Side-chain substitutions in a minibinder against an archaeal Zn-finger protein

The target is an archaeal Zn-finger protein with the sequence: MEIYCPTCNKLTDHEIIRIRGKKVKEGIAKCKVCGTVHDFRLEDTKPKEVEVKTIISDVEKSWTENIKLERDRVLRVGEDFWVKEKNLRLKVTAIDCKDGQRRRAAKAEDIDTLWTIRYDRIRVKFSVHRGPITSSHFVWMVPEEYIEVGDVYKFGDLYGVVTKIKTEDGVIDRGRIQAKDAVRVYCRALKRRVGRALEETGETY

The starting design is a 78-residue minibinder: SLEEIERLIEELMRQIFDILEILFALEEMIDKAEAKGDDEEVERLERRWEAESERLARVNAMKRRAQEMREELKKALQ

The predicted pose of the binder on its target:
């Protein structure tokens, strides 16, 4: 067994004389190189990483991935993170623990099922008003992407100018916010068609 | 040059606001001309509407491209 020898000042092969302990093993060993008899302590041999069963929702689709996370990492509902090897960004929506309890925070080793949504792009809700008529739309955006009052969006033949943006904290009628903070974007419709070369920006539903 | 991109976006936004003011005014003028039955004035205003709406489309496309460049530059500076 390779153990740090205090005389050799490096890892050397050792003969175990005595060993005890359940989680953290400790005892007495003799270095096979120099013959020094000394105390030793083995660290916890559990893997540094665990695979966490992760359910990923992407609007109408969902699937399961096993995600490698550091054993002691604490995950929290509302947190988002990159899974680089899968090129996915995930936001935690719920945590089901191995003890059968749903918690708002837990260590990766204690998690049975991590519930997430795909978060590398989000669906932002838009309302377009033309007099008394309102239509519902959405735009796929990066969470950090800005939405600014005065922006123009195209939904088929409909053109909407952003007039106000609803957030958790209220409504803004000037300036900008990030897409992740927009509860709903309100637009005023132009009565007539705008330009022939405008790029489609959003969908109606 | 993050500052240069920010100035470009501000200029493009100002142009967009100016064009939108013109378009909203044209909507009102066309409605009034239609109510009077002044077909020549309606046709003239609709040609102006088309010209301004084409300009809005181009300026808006330029603004969106500038916003994309800004986000790419911010990511590169992290």
């Amino acid at each position: 067994m390779e153990i740090y020898c205090p005389t050799c000042n490096k890892l050397t092969d050792h003969e175990i004389i005595r060993i005890r302990g359940k989680k953290v093993k400790e005892g007495i060993a003799k270095c096979k190189v120099c013959g020094t008899v000394h105390d030793f302590r083995l660290e916890d041999t559990k893997p540094k990483e665990v695979e966490v069963k992760t359910i990923i929702s992407d609007v109408e689709k969902s699937w399961t991935e096993n995600i490698k996370l550091e054993r002691d990492r604490v995950l929290r509902v509302g947190e988002d993170f990159w899974v680089k090897e899968k090129n996915l960004r995930l936001k935690v929506t719920a945590i089901d623990c191995k003890d059968g309890q749903r918690r708002r925070a837990a260590k990766a080793e204690d998690i049975d099922t991590l519930w997430t949504i795909r978060y590398d792009r989000i669906r932002v809700k838009f309302s377009v008003h033309r007099g008394p008529i309102t239509s519902s739309h959405f735009v796929w955006m990066v969470p950090e992407e800005y939405i600014e009052v005065g922006d123009v969006y195209k939904f088929g033949d409909l053109y909407g100018v952003v007039t106000k943006i609803k957030t958790e904290d209220g409504v803004i009628d000037r300036g900008r916010i990030q897409a992740k903070d927009a509860v709903r974007v309100y637009c005023r419709a132009l009565k007539r068609r705008v330009g022939r070369a405008l790029e489609e920006t959003g969908e109606t539903y | 040059s993050l500052e240069e991109i920010e100035r470009l976006i501000e200029e493009l936004m100002r142009q967009i606001f100016d064009i939108l003011e013109i378009l909203f005014a044209l909507e009102e003028m066309i409605d009034k001309a239609e109510a009077k039955g002044d077909d020549e004035e309606v046709e003239r205003l609709e040609r102006r509407w088309e010209a301004e709406s084409e300009r809005l489309a181009r300026v808006n496309a330029m603004k969106r491209r500038a916003q994309e460049m800004r986000e790419e530059l911010k990511k590169a500076l992290q």

All structures and outcomes described here are computed predictions, and real binding may differ from them.

The first mutant, I30A/E71D, ranks better than the starting design and becomes the reference, the best design so far, on which further mutants are built. Neither Ala30 in the binder's first helix nor Asp71 in its second holds a consistent contact with the target. The starting design has no reliable placement to compare with, so the contacts do not explain the gain.

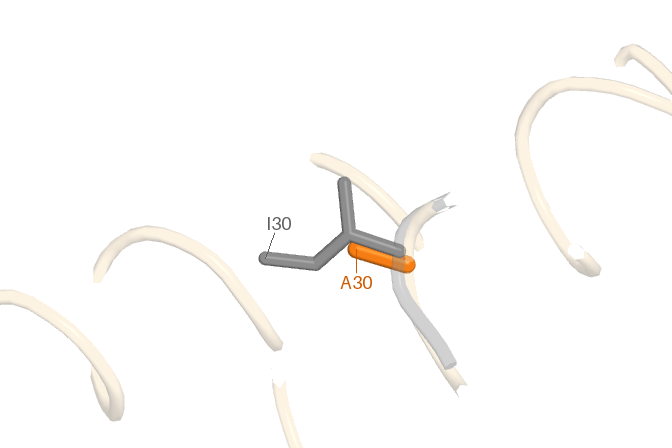
I30A, with the old binder laid onto the new pose, the old side chain in gray and the new in orange; target residues, blue in other close-ups, are too distant to be drawn. In every panel, a dashed line is a polar contact in that particular model; the text follows the consensus of the predictions, so the two can differ.

E27D/A57S/R65Q brings a large predicted gain, and all three substitutions are carried forward. In the first helix, Glu27 forms a salt bridge with target Arg130. The shorter Asp27 pairs with both Arg130 and Arg192 of the target, rests against Leu190 and hydrogen-bonds to the backbone of Lys191, while its own backbone bonds to Arg192. In the second helix, Ser57 only grazes the target, much as alanine does, and position 65 stays out of steady contact. Asp27 is thus the likeliest source of the gain, although this mutant does not isolate it.

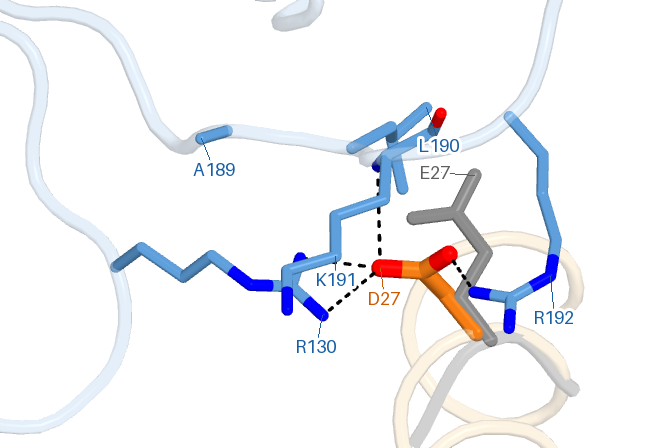
E27D beside target Arg130, Leu190, Lys191 and Arg192, with the old binder laid onto the new pose.

With D27E/S57A/D71E, the design ranks far worse than the reference. These reversions leave the model unable to place the binder with confidence. Disturbing the network around Asp27 is a plausible cause, since glutamate has the same charge but carries it one methylene farther out. The binder's Ser57 and Asp71 make only glancing contacts in the reference, but their part cannot be excluded.

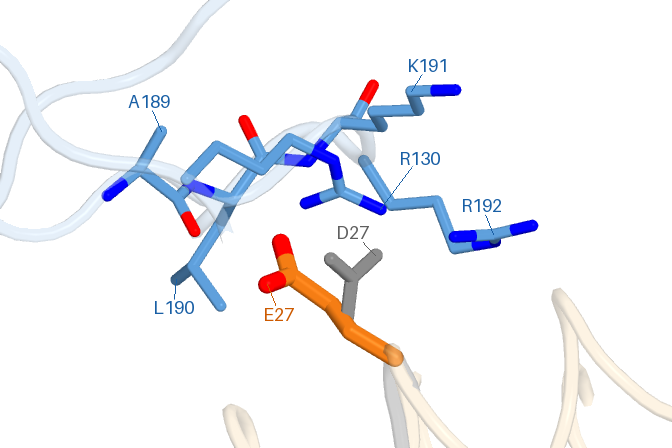
D27E beside target Arg130, Leu190, Lys191 and Arg192, with the mutant laid onto the earlier design's pose.

The single substitution W49F outperforms the reference in silico and is retained. Trp49, in the second helix, lies against target Leu190, Arg192 and Arg193 and hydrogen-bonds to the Arg193 backbone. Phe49 gives up that bond and sits against Leu190, Arg192 and Val194. Elsewhere, binder Asp27 adds packing with target Lys191 and a hydrogen bond to the Arg192 backbone, and binder Glu46 gains a salt bridge with Arg192, although binder Leu56 parts from target Leu198. The smaller ring may let this target loop settle more closely against both helices.

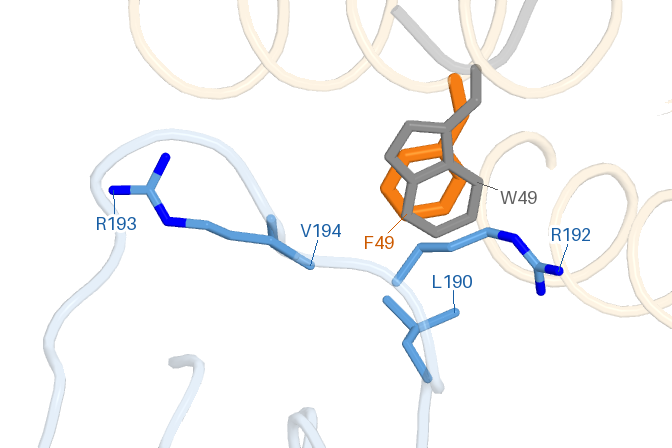
W49F with target Leu190, Arg192, Arg193 and Val194.

K63G makes the design less likely to bind, by the model. Lys63, in the second helix, lies along target Glu148 and forms a salt bridge with it, whereas glycine makes no lasting contact. A close approach of like charges, binder Arg70 and target Arg176, also disappears, but this evidently does not compensate. The missing ion pair probably accounts for the loss, and the low helix propensity of glycine may add to it.

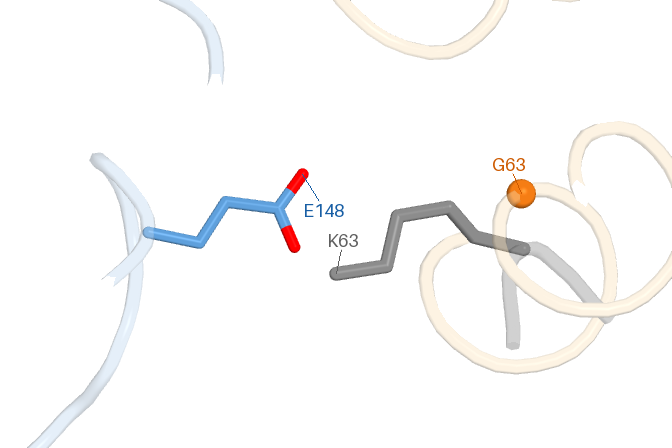
K63G with target Glu148.

For F49N, the result is a predicted loss. Asn49 hydrogen-bonds to the backbone of target Arg193 but lacks the packing of phenylalanine against Leu190, Arg192 and Val194. Tryptophan and asparagine both make this backbone bond and both rank below phenylalanine, which suggests that a well-fitted nonpolar surface is worth more here than the polar contact.

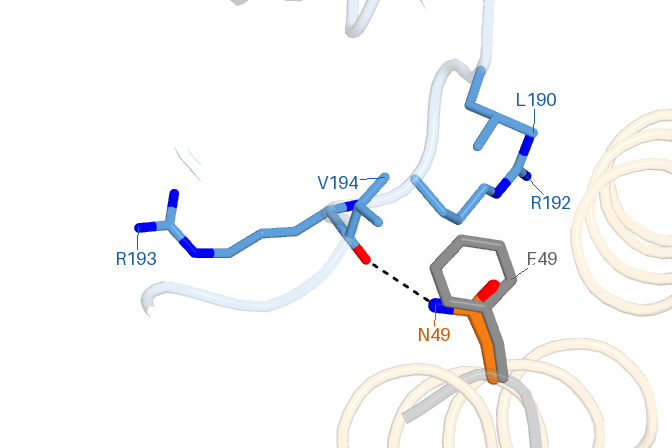
F49N with target Leu190, Arg192, Arg193 and Val194.

The D27V mutant underperforms the reference by a wide margin in silico. Valine can reproduce neither the salt bridges of Asp27 with target Arg130 and Arg192 nor its side-chain hydrogen bonds to the loop backbone, and no dependable binding mode emerges. Because nothing else changes, this mutant shows directly that the modelled interface depends on position 27.

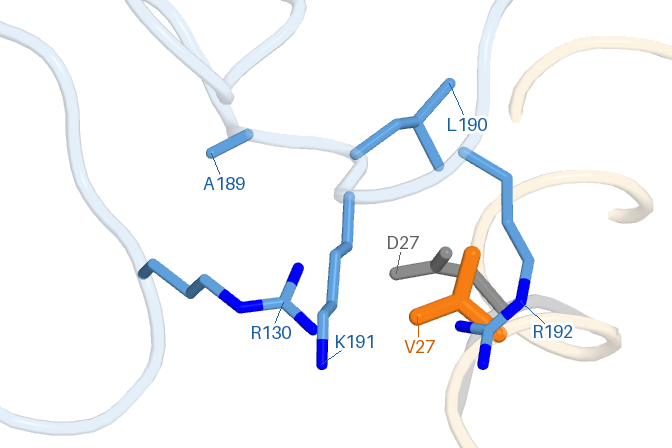
D27V beside target Arg130, Leu190, Lys191 and Arg192, with the mutant laid onto the earlier design's pose.

Together, A30I/Q67R rank worse than the reference. Ala30 only brushes target Arg192, whereas the bulkier Ile30 presses against it, and the salt bridge from binder Glu46 to that arginine is lost. In the second helix, Arg67 replaces the hydrogen bond of Gln67 to target Glu148 with a salt bridge, but also brings a positive charge near target Arg176. Each substitution has a possible cost, and this mutant alone cannot separate them.

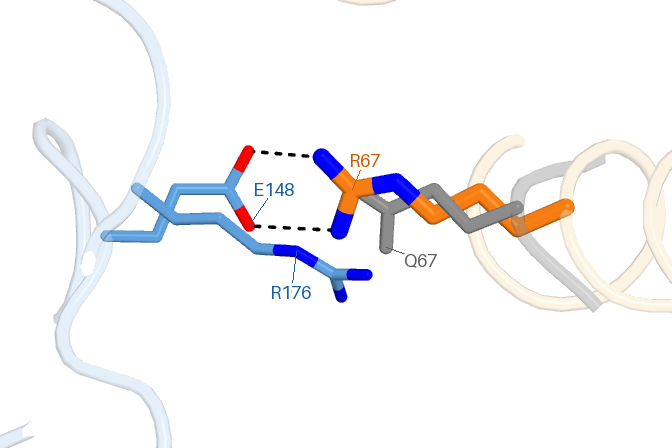
Q67R, from the double mutant, with target Glu148 and Arg176.

M13I leaves the ranking essentially unchanged and is not kept. Met13, in the first helix, makes only marginal contact with target Glu148 and Val149, and Ile13 makes none that persists. The position appears to lie at the rim of the interface, where there is little to lose.

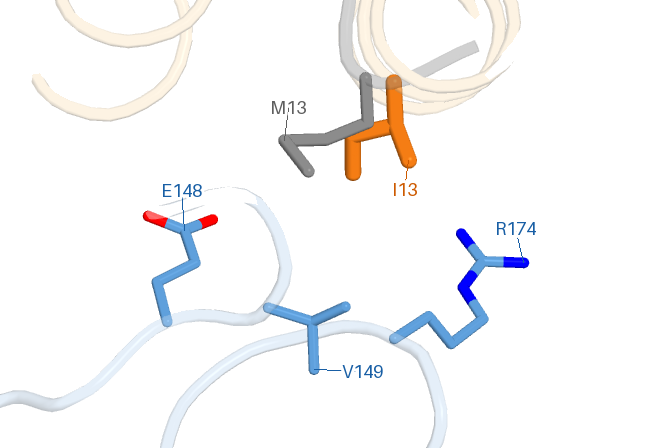
M13I with target Glu148, Val149 and Arg174.

D27W/R70Q gives a large predicted loss. The model finds no convincing arrangement of the two chains. Replacing binder Arg70 should, if anything, ease repulsion from target Arg176, whereas tryptophan puts a bulky, uncharged ring where Asp27 engages target Arg130 and Arg192. In view of D27V, position 27 is the probable cause, and the effect of R70Q alone remains unknown.

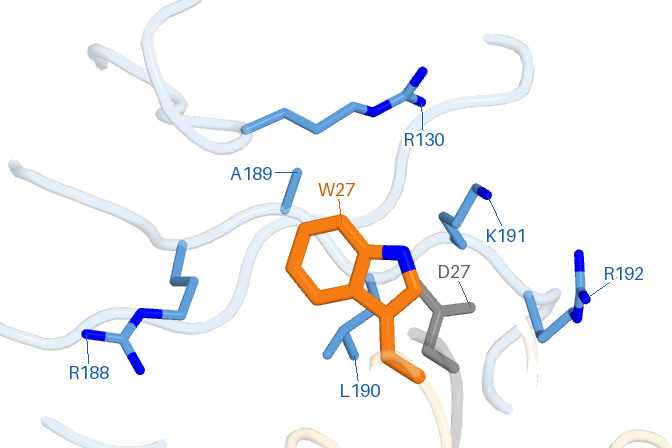
D27W with target Arg130, Arg188, Leu190, Lys191 and Arg192.

F24Y, which adds only a hydroxyl group, ranks worse. Phe24, in the first helix, lies across target Val161, Arg188 and Leu190, all of them strand residues. Tyr24 keeps the contacts with Arg188 and Leu190 but loses Val161. The hydroxyl may be hard to accommodate on this largely nonpolar patch, shifting the ring away from the valine.

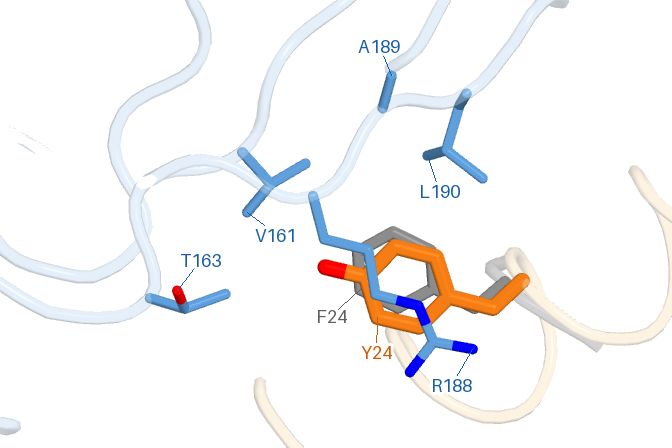
F24Y with target Val161, Thr163, Arg188 and Leu190.

The L56M mutant is about as likely to bind as the reference, by the model, and leucine stays. At this position in the second helix, both side chains merely skim target Val194. Exchanging one nonpolar residue for another of similar size creates no new contact.

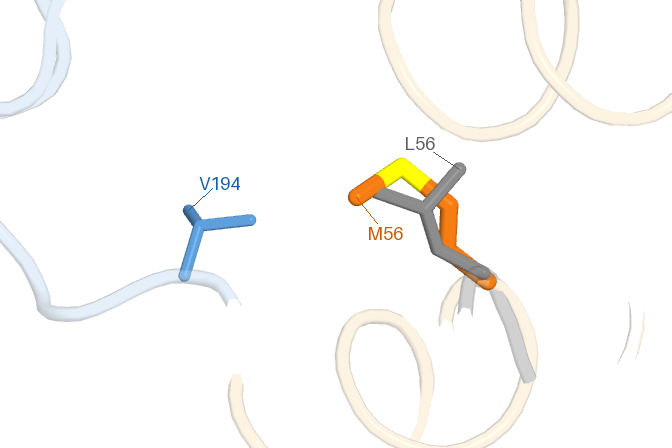
L56M with target Val194.

With F24V/S53W, binding becomes far less likely, by the model. The binder can no longer be placed reliably, so only the old contacts offer an explanation. Valine is probably too short to replace Phe24 across target Val161, Arg188 and Leu190. Ser53, in the second helix, sits against target Val194 and hydrogen-bonds to the Gly195 backbone, a close approach that may leave no room for tryptophan. Either substitution, or both, could be responsible.

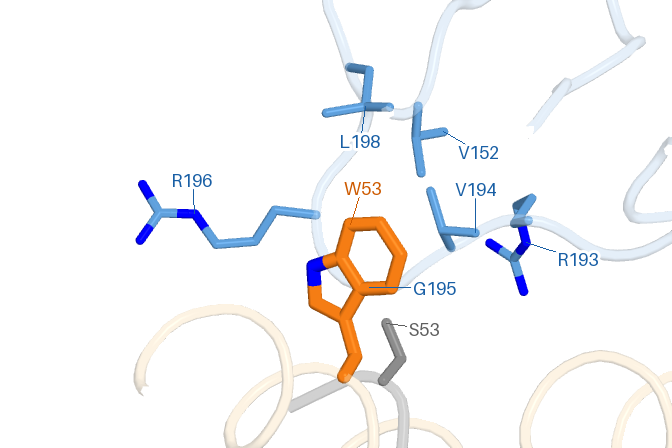
S53W beside target Val152, Val194, Gly195 and Leu198, with the mutant laid onto the earlier design's pose.

On its own, Q67R performs on a par with the reference in silico and is not adopted. The hydrogen bond to target Glu148 again becomes a salt bridge, at the price of a like charge near target Arg176, and binder Leu20 gains contact with target Gly150. Attraction and repulsion may roughly cancel. This neutral result points to A30I as the source of the loss in A30I/Q67R, in keeping with the earlier gain from I30A/E71D.

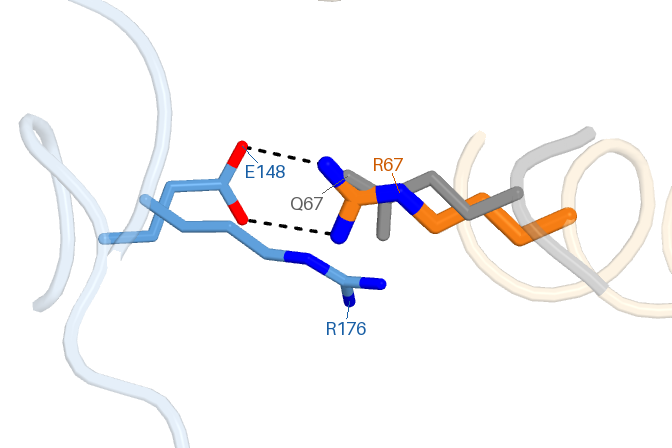
Q67R alone, with target Glu148 and Arg176.

The triple mutant E21N/E46Q/D71N underperforms in silico. In the reference, binder Glu21, Glu46 and Asp71 form salt bridges with target Arg188, Arg192 and Arg176, respectively. None of the neutral amides keeps a stable contact, and renewed packing of binder Leu56 against target Leu198 does not make up the difference. Negative charge facing these arginines seems useful, although the share of each position is unresolved.

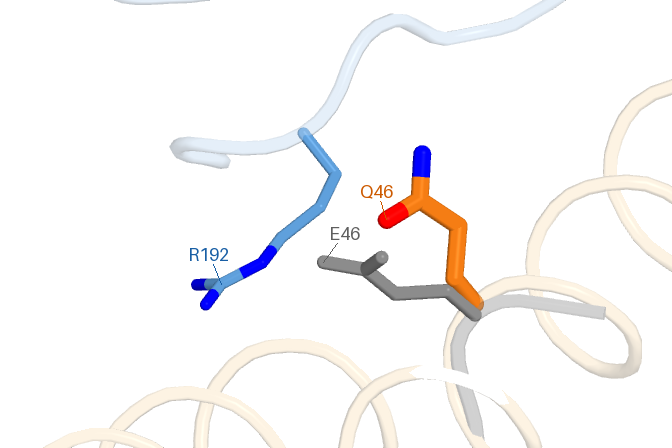
E46Q with target Arg192.

R64Y produces a predicted gain and becomes the reference. Arg64, in the second helix, scarcely engages target Asp151 despite its complementary charge, whereas Tyr64 forms a hydrogen bond with it. The more rigid side chain may hold its donor group in place better than the flexible arginine, and it also removes a positive charge from a binder facing a largely basic surface.

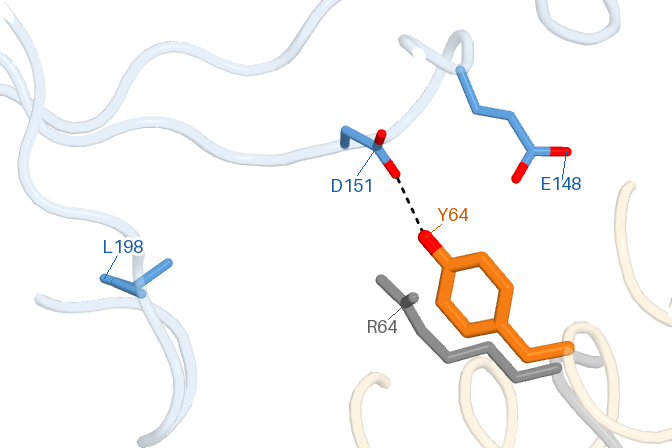
R64Y with target Glu148, Asp151 and Leu198.

The best design overall carries E27D/I30A/W49F/A57S/R64Y/R65Q/E71D. It ranks far better than the starting design, and its interface is predicted with confidence. Its sequence is: SLEEIERLIEELMRQIFDILEILFALDEMADKAEAKGDDEEVERLERRFEAESERLSRVNAMKYQAQEMRDELKKALQ

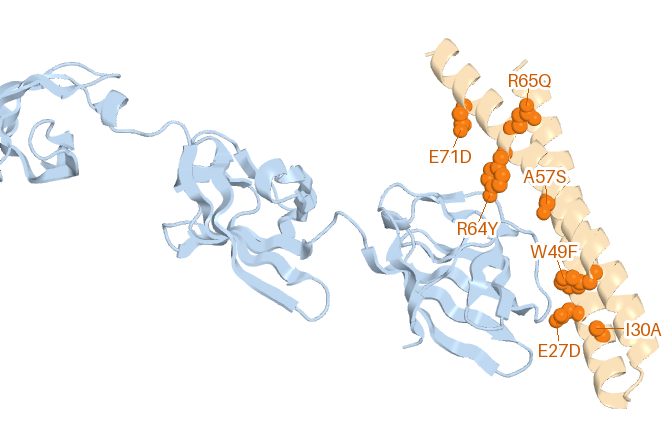
The whole final complex, with the target in pale blue, the binder in pale orange and the side chains that differ from the start as orange spheres.

Against this target, the predictions favor above all an aspartate at binder position 27, where it pairs with target Arg130 and Arg192 and bonds to the backbone of Lys191 and Arg192. Further acidic residues complement the target's arginines: binder Asp31, Glu34 and Glu46 surround Arg192, and binder Asp71 meets Arg176. Of these, Asp31 and Glu34 are supported by modelled contacts alone.

Beside this charged cluster, the model prefers phenylalanine at binder positions 24 and 49, covering target Val161, Leu190 and Val194. The binder's Phe17, Leu20 and Leu23 extend the nonpolar surface, though none is tested by substitution. Small side chains appear to suit positions 30 and 53, next to the target loop. Farther along the second helix, the favored residues offer polar groups to the target's acids, with Lys63 and Gln67 meeting Glu148 and Tyr64 meeting Asp151. Positions 13 and 56 tolerate the conservative changes tried, and position 67 tolerates arginine.

The predictions argue against replacing Asp27, putting tyrosine at position 24, putting tryptophan or asparagine at 49, or reducing Lys63 to glycine. Less directly, since the evidence comes from combined substitutions, they also disfavor added bulk at positions 30 and 53 and neutralizing the acids that face the target's arginines.